# Fitting a nanobody to an acidic, partly hydrophobic face of an acyl carrier protein

The chemical problem at this site was that greasy side chains and carboxylates sat side by side on a mostly helical surface. A binder had to cover the former without stripping water from the latter and leaving them unpartnered. The target was an acyl carrier protein from Bacillota, and the binder a nanobody (VHH).

Target: MNFEEKIISIIKNNTEGKNKDVTISTDIRKDLGIDSFDSLMVITALEDEFSIYIPDTDFEGINTVSDIIRLLLEKYPDLGEKSYD

Starting nanobody: QVQLQESGGGLVQAGGSLRLSCAASGRIFDDNVIGWFRQAPGKEREFVAAIRWGDGRAKYVDSVKGRFTISRDNSKNTVYLEMNSLKPEDTAVYYCGAPKSGKYFRFRASAIDYWGQGTQVTVSS

This is the structural model for those sequences.
Amino acid sequence: MNFEEKIISIIKNNTEGKNKDVTISTDIRKDLGIDSFDSLMVITALEDEFSIYIPDTDFEGINTVSDIIRLLLEKYPDLGEKSYD
Amino acid sequence: QVQLQESGGGLVQAGGSLRLSCAASGRIFDDNVIGWFRQAPGKEREFVAAIRWGDGRAKYVDSVKGRFTISRDNSKNTVYLEMNSLKPEDTAVYYCGAPKSGKYFRFRASAIDYWGQGTQVTVSS
């Protein structure tokens, strides 16, 4: 799968979003009904999958899936050029 | 500034139960998260369960869901881990931990700044 598909997969597996449509425009808090505590599971899973660190200040500015993609590609552009399982 | 101390470990037969306690000294704020982690011999310390202090919301690693319950008691400044249906693979030293003030919790041991001394849980077959 591509990078966007991998991000969406991680979000679905680490929230109650498994049974919901998740797209790049999905707001993680509003549309998936999760609070800041729930979002830490997503952030931890992203850090673990890609072997990266997401500073708390960057994380506070994230609302949508596209925000996550943009943030990660700005800091780690090579992630967008890989295939994922 | 928080100091953590675990207790309640011991030897139990498979299928048995134990309740671990994590006594905290110092102030715990509503948005603070305290987690339980465990380390089996020769393995890395792994996430087990976490609780948000203010509302008691909990998260668990999949392998303990339905068997373990994390809770807290504000009046005793204590976090508990109630472990039921214990299996030999649950054998480990159990630690409670928290990140330092101002840092967000992560569900992995490398992000934890303050640890208790640990309490041994041994589950025999």

Every structure and binding outcome below was predicted by computer, and none was measured. Numbering is sequential along each chain and follows no antibody scheme.

In the starting model, the binder's Val33 in CDR1 and Arg52, Arg57 and Lys59 in CDR2 surrounded the target's Phe37, with the basic residues reaching target Asp35 and Asp38. CDR3 lay across target Leu40, Met41 and Thr44 and the acids beyond. Each round was compared with the parent sequence, meaning the best design up to that point.

## CDR3 and the surroundings of target Phe37

Round 1 checked Y104K in silico, and it looked like an upgrade. In CDR3, Tyr104 had packed against target Leu40, Asp56, Phe59 and Glu60 and hydrogen-bonded to Glu60. Lysine kept only the Leu40 and Asp56 packing and a backbone hydrogen bond to Asp56. A positive charge may have suited this acidic patch, although no new salt bridge appeared. Y104K entered the parent sequence.

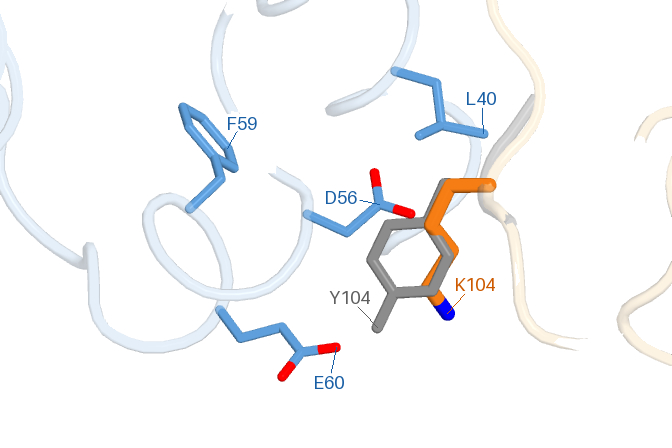
Y104K beside target Leu40, Asp56, Phe59 and Glu60, with the old side chain gray, the new one orange and target residues blue. Each close-up shows one of several predicted models, with close polar atoms joined by dashes; the text counts only contacts that most of the models share.

In round 2, the predicted outcome for R57H was a wash. Histidine replaced this CDR2 arginine's salt bridges to target Asp35 and Asp38 with hydrogen bonds and still packed on Phe37. A polar partner apparently served as well as a full charge here. The parent sequence stayed as it was.

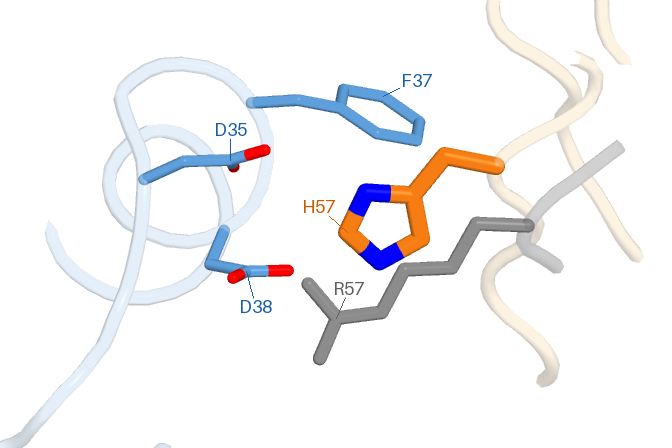
R57H with target Asp35, Phe37 and Asp38.

With V33I/G102E engineered in for round 3, the target was predicted to find the nanobody a tighter partner. Ile33 packed on target Phe37 as valine had, with an extra carbon to offer the ring. Position 102 in CDR3 went from brushing target Asp56 to brushing Leu40. Meanwhile binder Lys104 lost its contacts and binder Phe105 settled onto Leu40, suggesting a loop rearrangement. Neither substitution could be credited separately, and both were carried forward.

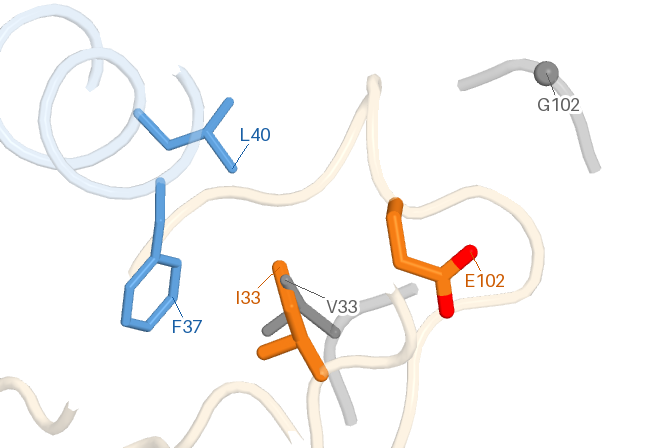
V33I/G102E with target Phe37 and Leu40.

As a result of R52K in round 4, predicted affinity decreased. Binder Arg52 had formed a salt bridge with target Asp35 while lying against Phe37, whereas lysine lost the bridge and only grazed the ring. The charge was unchanged, so arginine's reach and flat guanidinium group probably mattered. The substitution was dropped.

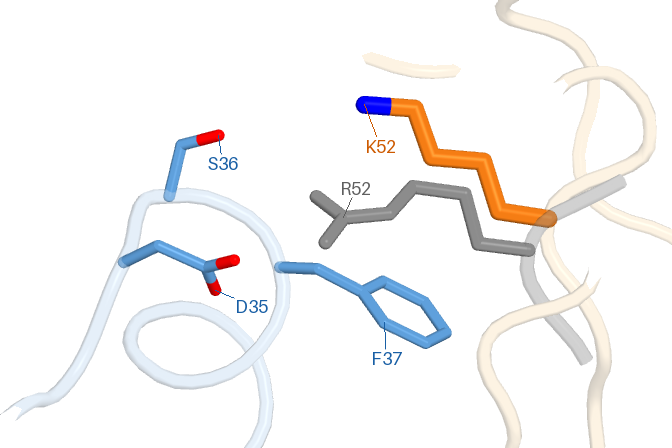
R52K near target Asp35, Ser36 and Phe37.

Round 5 put R52K/F107D through the calculation, and it looked like a severe downgrade, with no reliable pose. Phe107 in CDR3 had nestled among target Phe37, Leu40, Met41 and Thr44. Since R52K alone had cost less, the further damage pointed to aspartate, whose charge would be expensive to bury there. The parent sequence stood.

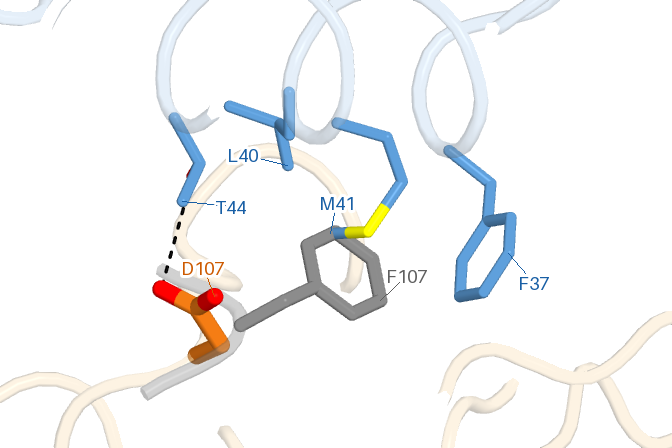
F107D with target Phe37, Leu40, Met41 and Thr44.

For A50L in round 6, the computed outcome was a heavy loss. Both side chains at this CDR2 position only skimmed target Phe37. Binder Arg106 gained a salt bridge to target Asp56, and binder Asp55 no longer sat close to the like charge of target Asp35, so the contacts did not explain the result. Leucine may have crowded its neighbors, and it was discarded.

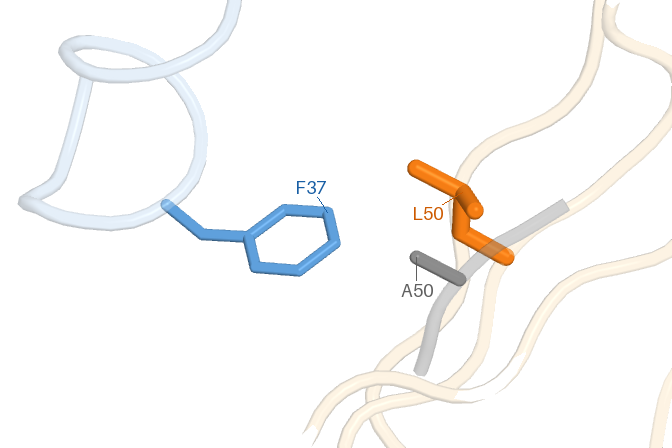
A50L beside target Phe37.

## CDR3 along the helix, with its CDR2 neighbors

Given F105Y/R106Q in round 7, the target was expected to find the binder a far looser partner. No dependable pose emerged. Binder Phe105 had covered target Leu40, while Arg106 had packed along target Ile43, Thr44 and Glu47, paired with Glu47's charge and hydrogen-bonded to the Ile54 backbone. Glutamine cannot form a salt bridge, but the new tyrosine hydroxyl could have contributed too. Neither was kept.

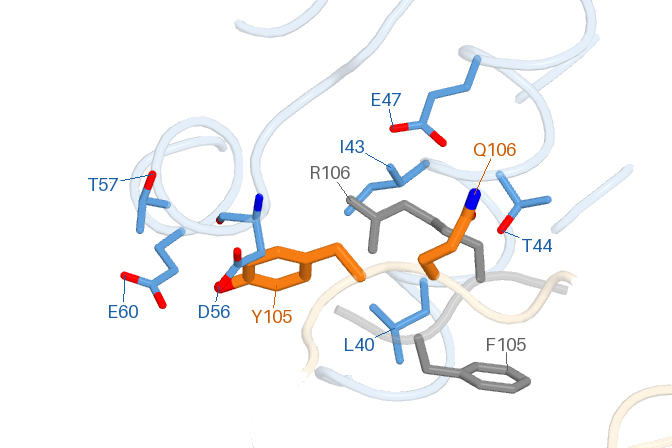
F105Y/R106Q laid onto the earlier design's pose, with target Leu40, Ile43, Thr44, Glu47, Asp56, Thr57 and Glu60.

R52I/F107L, in round 8, made predicted affinity fall sharply and left the docking uncertain. Isoleucine could not replace Arg52's salt bridge to target Asp35, and leucine offered less surface than Phe107 to the hydrophobic patch. The two effects could not be separated, and the pair was rejected.

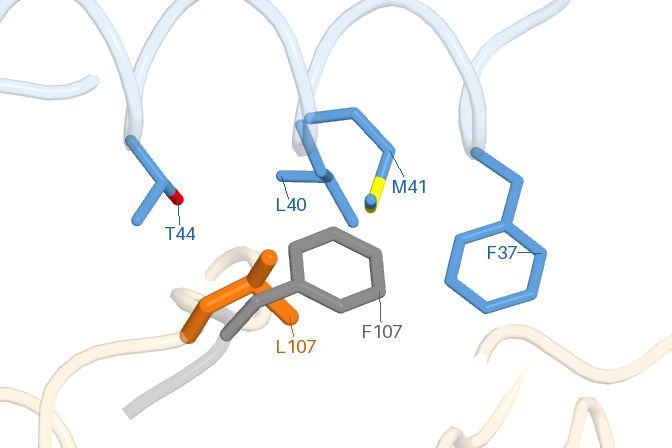
F107L with target Phe37, Leu40, Met41 and Thr44.

Round 9 tested R57H/S101D/S110E computationally, and it looked like an improvement. His57 packed on target Phe37 and Asp38 and hydrogen-bonded to Asp38, giving up arginine's salt bridges. CDR3 positions 101 and 110 had no steady target contact before or after. R57H alone had been neutral in an earlier background, so the new acids may have helped indirectly, perhaps by steadying a lysine- and arginine-rich loop. The contacts could not settle this. All three joined the parent sequence.

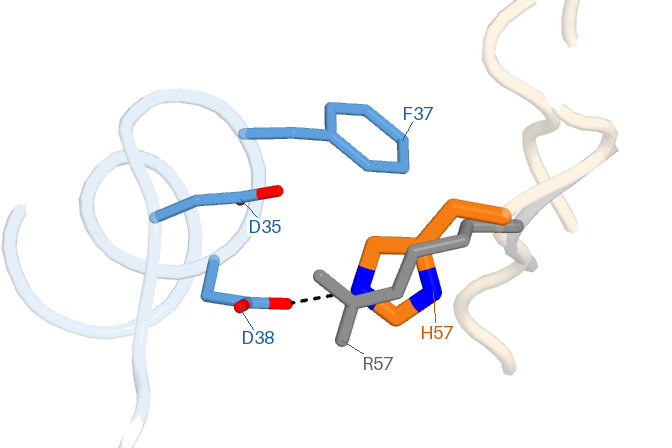
R57H with target Asp35, Phe37 and Asp38.

## The hydrophobic patch and its charged rim

The modelled outcome for F107G in round 10 was a large loss. Glycine kept the backbone hydrogen bond to target Thr44 but none of the ring's packing. Binder Phe47 moved against target Met41, and binder Ala50 and Phe105 against Phe37, while Phe105 left Leu40 and Arg106 stopped packing on Glu47. The neighbors seemed to close around the hole without compensating for it. This round isolated the value of the side chain, and Phe107 stayed.

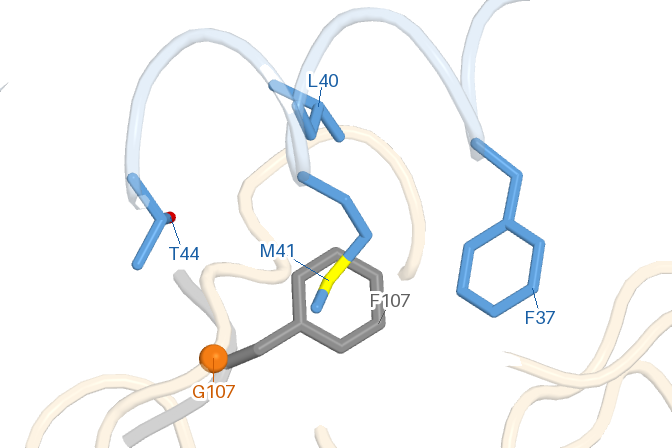
F107G with target Phe37, Leu40, Met41 and Thr44.

With A58Y/F107M built in for round 11, the nanobody was predicted to be a much weaker partner. Met107 retained target Met41 and Thr44 but missed Phe37 and Leu40, suggesting that a flexible chain covered the patch less well than a ring. Tyr58 in CDR2, like alanine, hardly reached target Phe37, though its bulk may have had its own cost. Both were dropped.

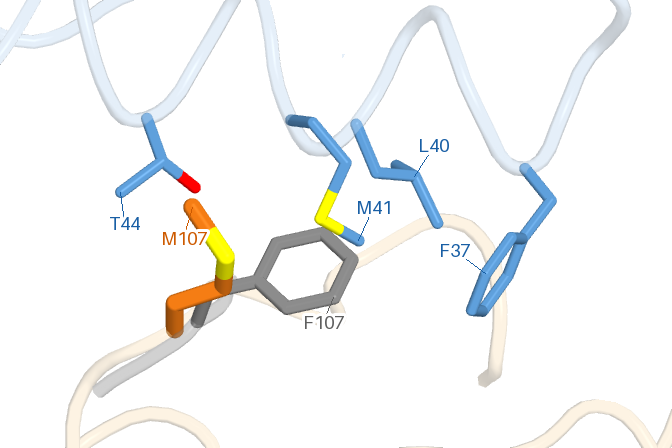
F107M with target Phe37, Leu40, Met41 and Thr44.

Following R52H/K59M/R106Y in round 12, computed affinity dropped steeply, and no pose could be trusted. Binder Lys59 had packed on target Phe37, Asp38 and Met41 and formed a salt bridge with Asp38. Together the substitutions removed the charged partners at these positions for target Asp35, Asp38 and Glu47, a plausible cause that singled out no one change. None was retained.

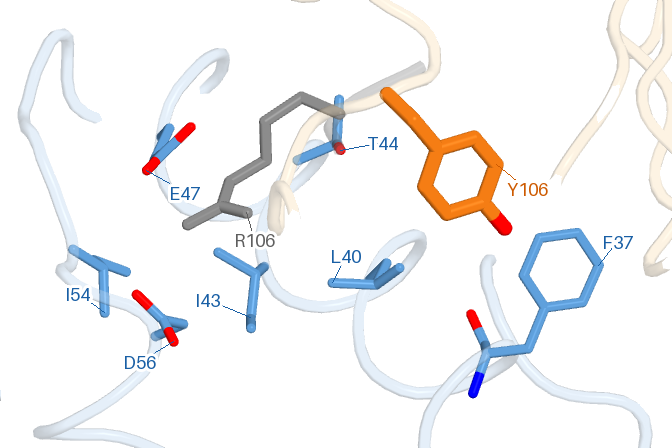
R106Y laid onto the earlier design's pose, with target Phe37, Leu40, Ile43, Thr44, Glu47, Ile54 and Asp56.

Round 13 checked K59R/F107Y in silico, and it looked like a major downgrade. Arg59 reproduced lysine's contacts, and Tyr107 kept phenylalanine's while adding a hydrogen bond to the backbone of target Phe37. The contacts therefore gave no explanation. Burying a hydroxyl or fitting a bulkier cation may have carried a cost, and the parent sequence was unchanged.

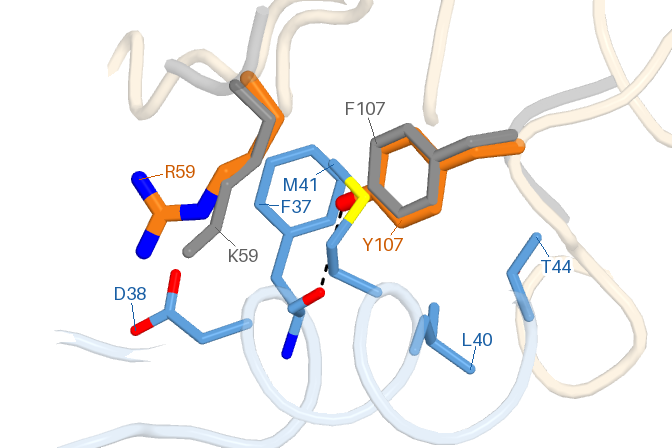
K59R/F107Y with target Phe37, Asp38, Leu40, Met41 and Thr44.

For E102G/R106Y/R108K in round 14, the predicted outcome was a large loss, without a credible pose. In CDR3, Arg108 had formed salt bridges to target Glu47 and Asp48, and Glu102 had only brushed Leu40. Tyrosine removed Arg106's charge, lysine offered fewer hydrogen-bond donors than Arg108, and glycine may have loosened the loop. Any of these could have contributed, and all were discarded.

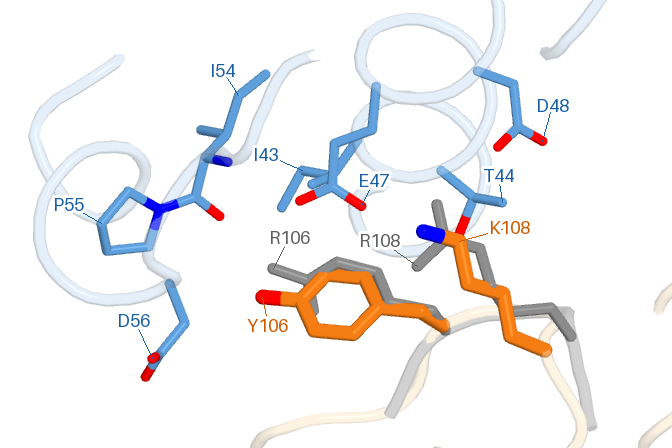
R106Y/R108K laid onto the earlier design's pose, with target Ile43, Thr44, Glu47, Asp48, Ile54, Pro55 and Asp56.

## The edges of the site and the loops around Phe37

With A58S/E102D in round 15, the target was expected to find a much looser partner. Ser58 remained marginal to target Phe37, and the shorter acid at 102 grazed Asp56 instead of Leu40. Binder Lys104 and Arg106 regained contacts with target Asp56, while Phe105 came off Leu40. This resembled a reversal of round 3's rearrangement, hinting that loop shape mattered, although neither substitution was isolated. The pair was rejected.

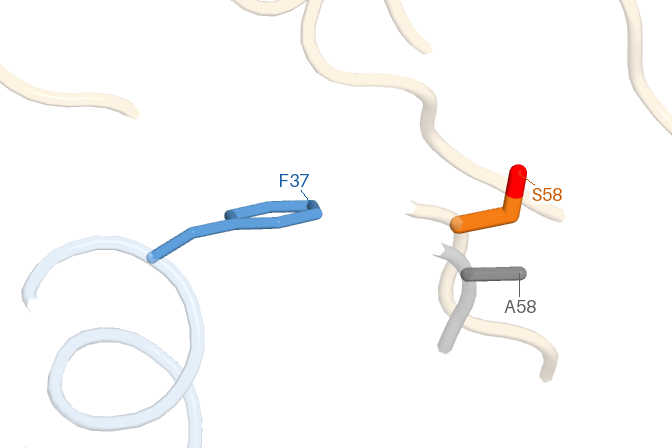
A58S beside target Phe37.

As a result of R52N/A58E/R108S in round 16, predicted affinity plunged and the pose became unreliable. Short, neutral side chains replaced the arginines that had paired with target Asp35, Glu47 and Asp48, and Glu58 added negative charge near Phe37 and its flanking acids. The combined electrostatic change probably suited the target poorly. Nothing was carried forward.

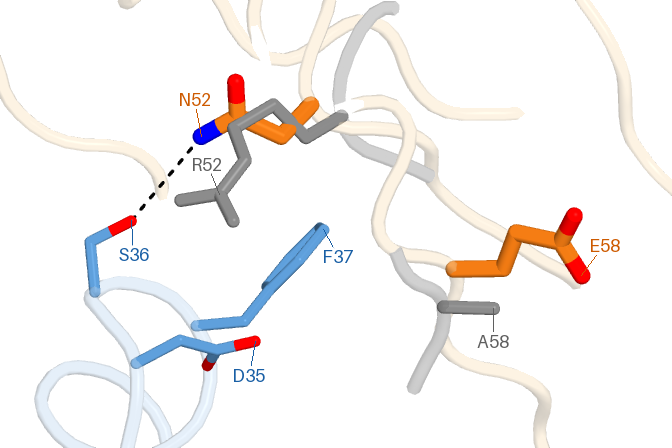
R52N/A58E near target Asp35, Ser36 and Phe37.

Round 17 modelled A50W/R52W, which looked like a drastic downgrade and gave no convincing complex. Binder Ala50 had only skimmed target Phe37, and Arg52 had both packed on it and paired with Asp35. Two indoles probably overfilled that space, consistent with the A50L result, besides giving up the salt bridge. The parent sequence stood.

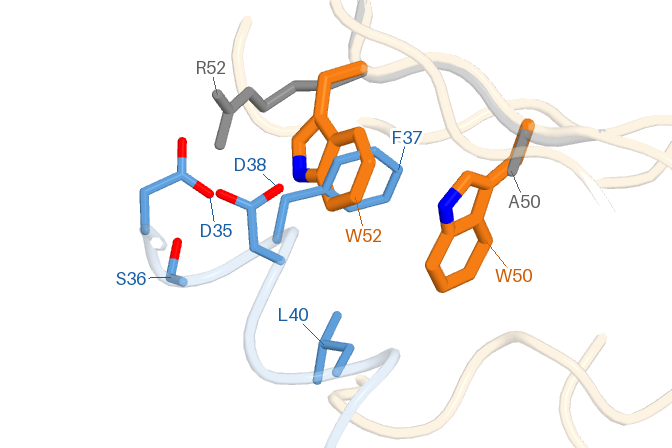
A50W/R52W laid onto the earlier design's pose, with target Asp35, Ser36, Phe37, Asp38 and Leu40.

The computed outcome for I33A/H57R in round 18 was a heavy loss. Ala33 still touched target Phe37, and Arg57 restored salt bridges to Asp35 and Asp38. Binder Arg52 gained a hydrogen bond to target Ser36, and Lys104 and Arg106 reached Asp56, but Phe105 left Leu40. Because arginine and histidine had been about equal in round 2, the smaller side chain at 33 was the likelier cause, though it was never tested alone. Neither was kept.

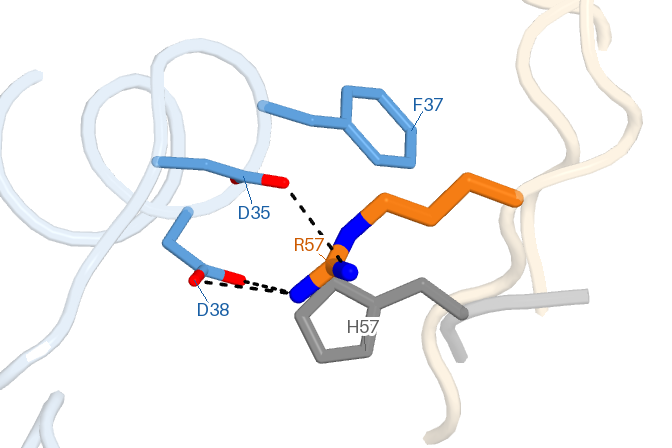
H57R with target Asp35, Phe37 and Asp38.

With I51Y/K103Y/F105I engineered in for round 19, the nanobody was predicted to be a far looser partner. In CDR3, Lys103 had formed a salt bridge with target Glu60, whereas tyrosine only brushed Asp56. Ile105 still packed on target Leu40, and position 51 in CDR2 stayed marginal to Phe37. Binder Arg106 gained a salt bridge to Asp56, but Phe107 stopped packing on Thr44. The lost charge pair and disturbed packing were both plausible causes, and the set was dropped.

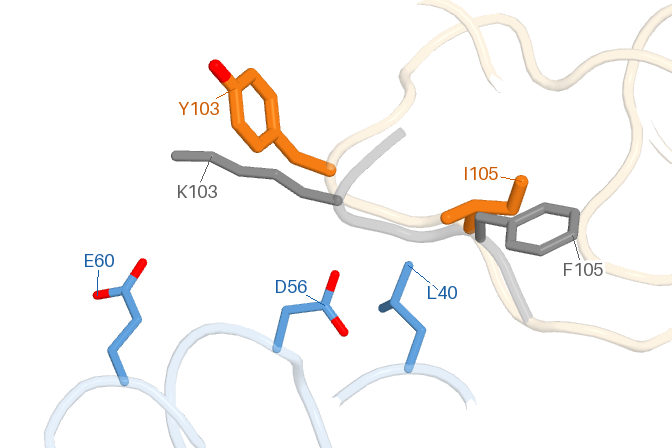
K103Y/F105I with target Leu40, Asp56 and Glu60.

## The whole interface

The best design was the one from round 9, carrying V33I/R57H/S101D/G102E/Y104K/S110E. It was predicted to bind far better than the starting nanobody, with a confidently modelled interface.

Final nanobody: QVQLQESGGGLVQAGGSLRLSCAASGRIFDDNIIGWFRQAPGKEREFVAAIRWGDGHAKYVDSVKGRFTISRDNSKNTVYLEMNSLKPEDTAVYYCGAPKDEKKFRFRAEAIDYWGQGTQVTVSS

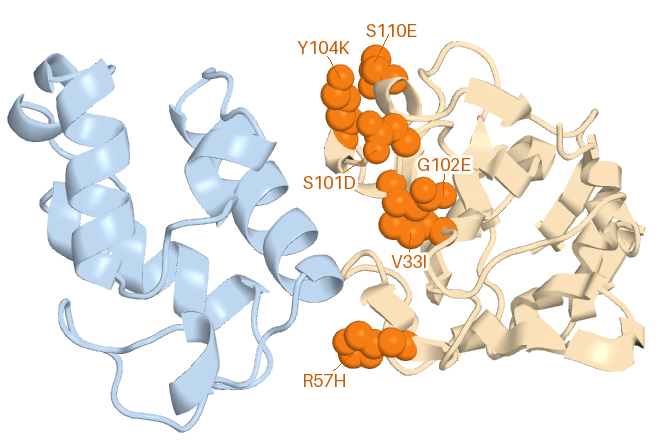
The final complex, with the target pale blue, the binder pale orange and the side chains that differ from the start as orange spheres.

The predictions favored a hydrophobic center surrounded by well-placed cations. Binder position 107 was best served by phenylalanine, covering target Phe37, Leu40, Met41 and Thr44. Ile33 against target Phe37 and Phe105 against Leu40 extended that packing. At the rim, binder Arg52 paired with target Asp35, Lys59 with Asp38, Arg106 with Glu47, Arg108 with Glu47 and Asp48, and Lys103 with Glu60. Only Arg52 among these was tested alone, and even lysine fell short there. Position 57 accepted histidine or arginine, and lysine was preferred to tyrosine at 104.

The models argued against shrinking or charging position 107, adding bulk at 50, and stripping cations from the rim. Acidic residues at 101, 102 and 110, with little or no target contact, came with predicted gains, so more positive charge was no general recipe. Nor were extra salt bridges: binder Arg106 reached target Asp56 in several variants predicted to be much worse. The favored design kept the aromatic packing intact and placed its cations where they could meet the target's acids without disturbing it.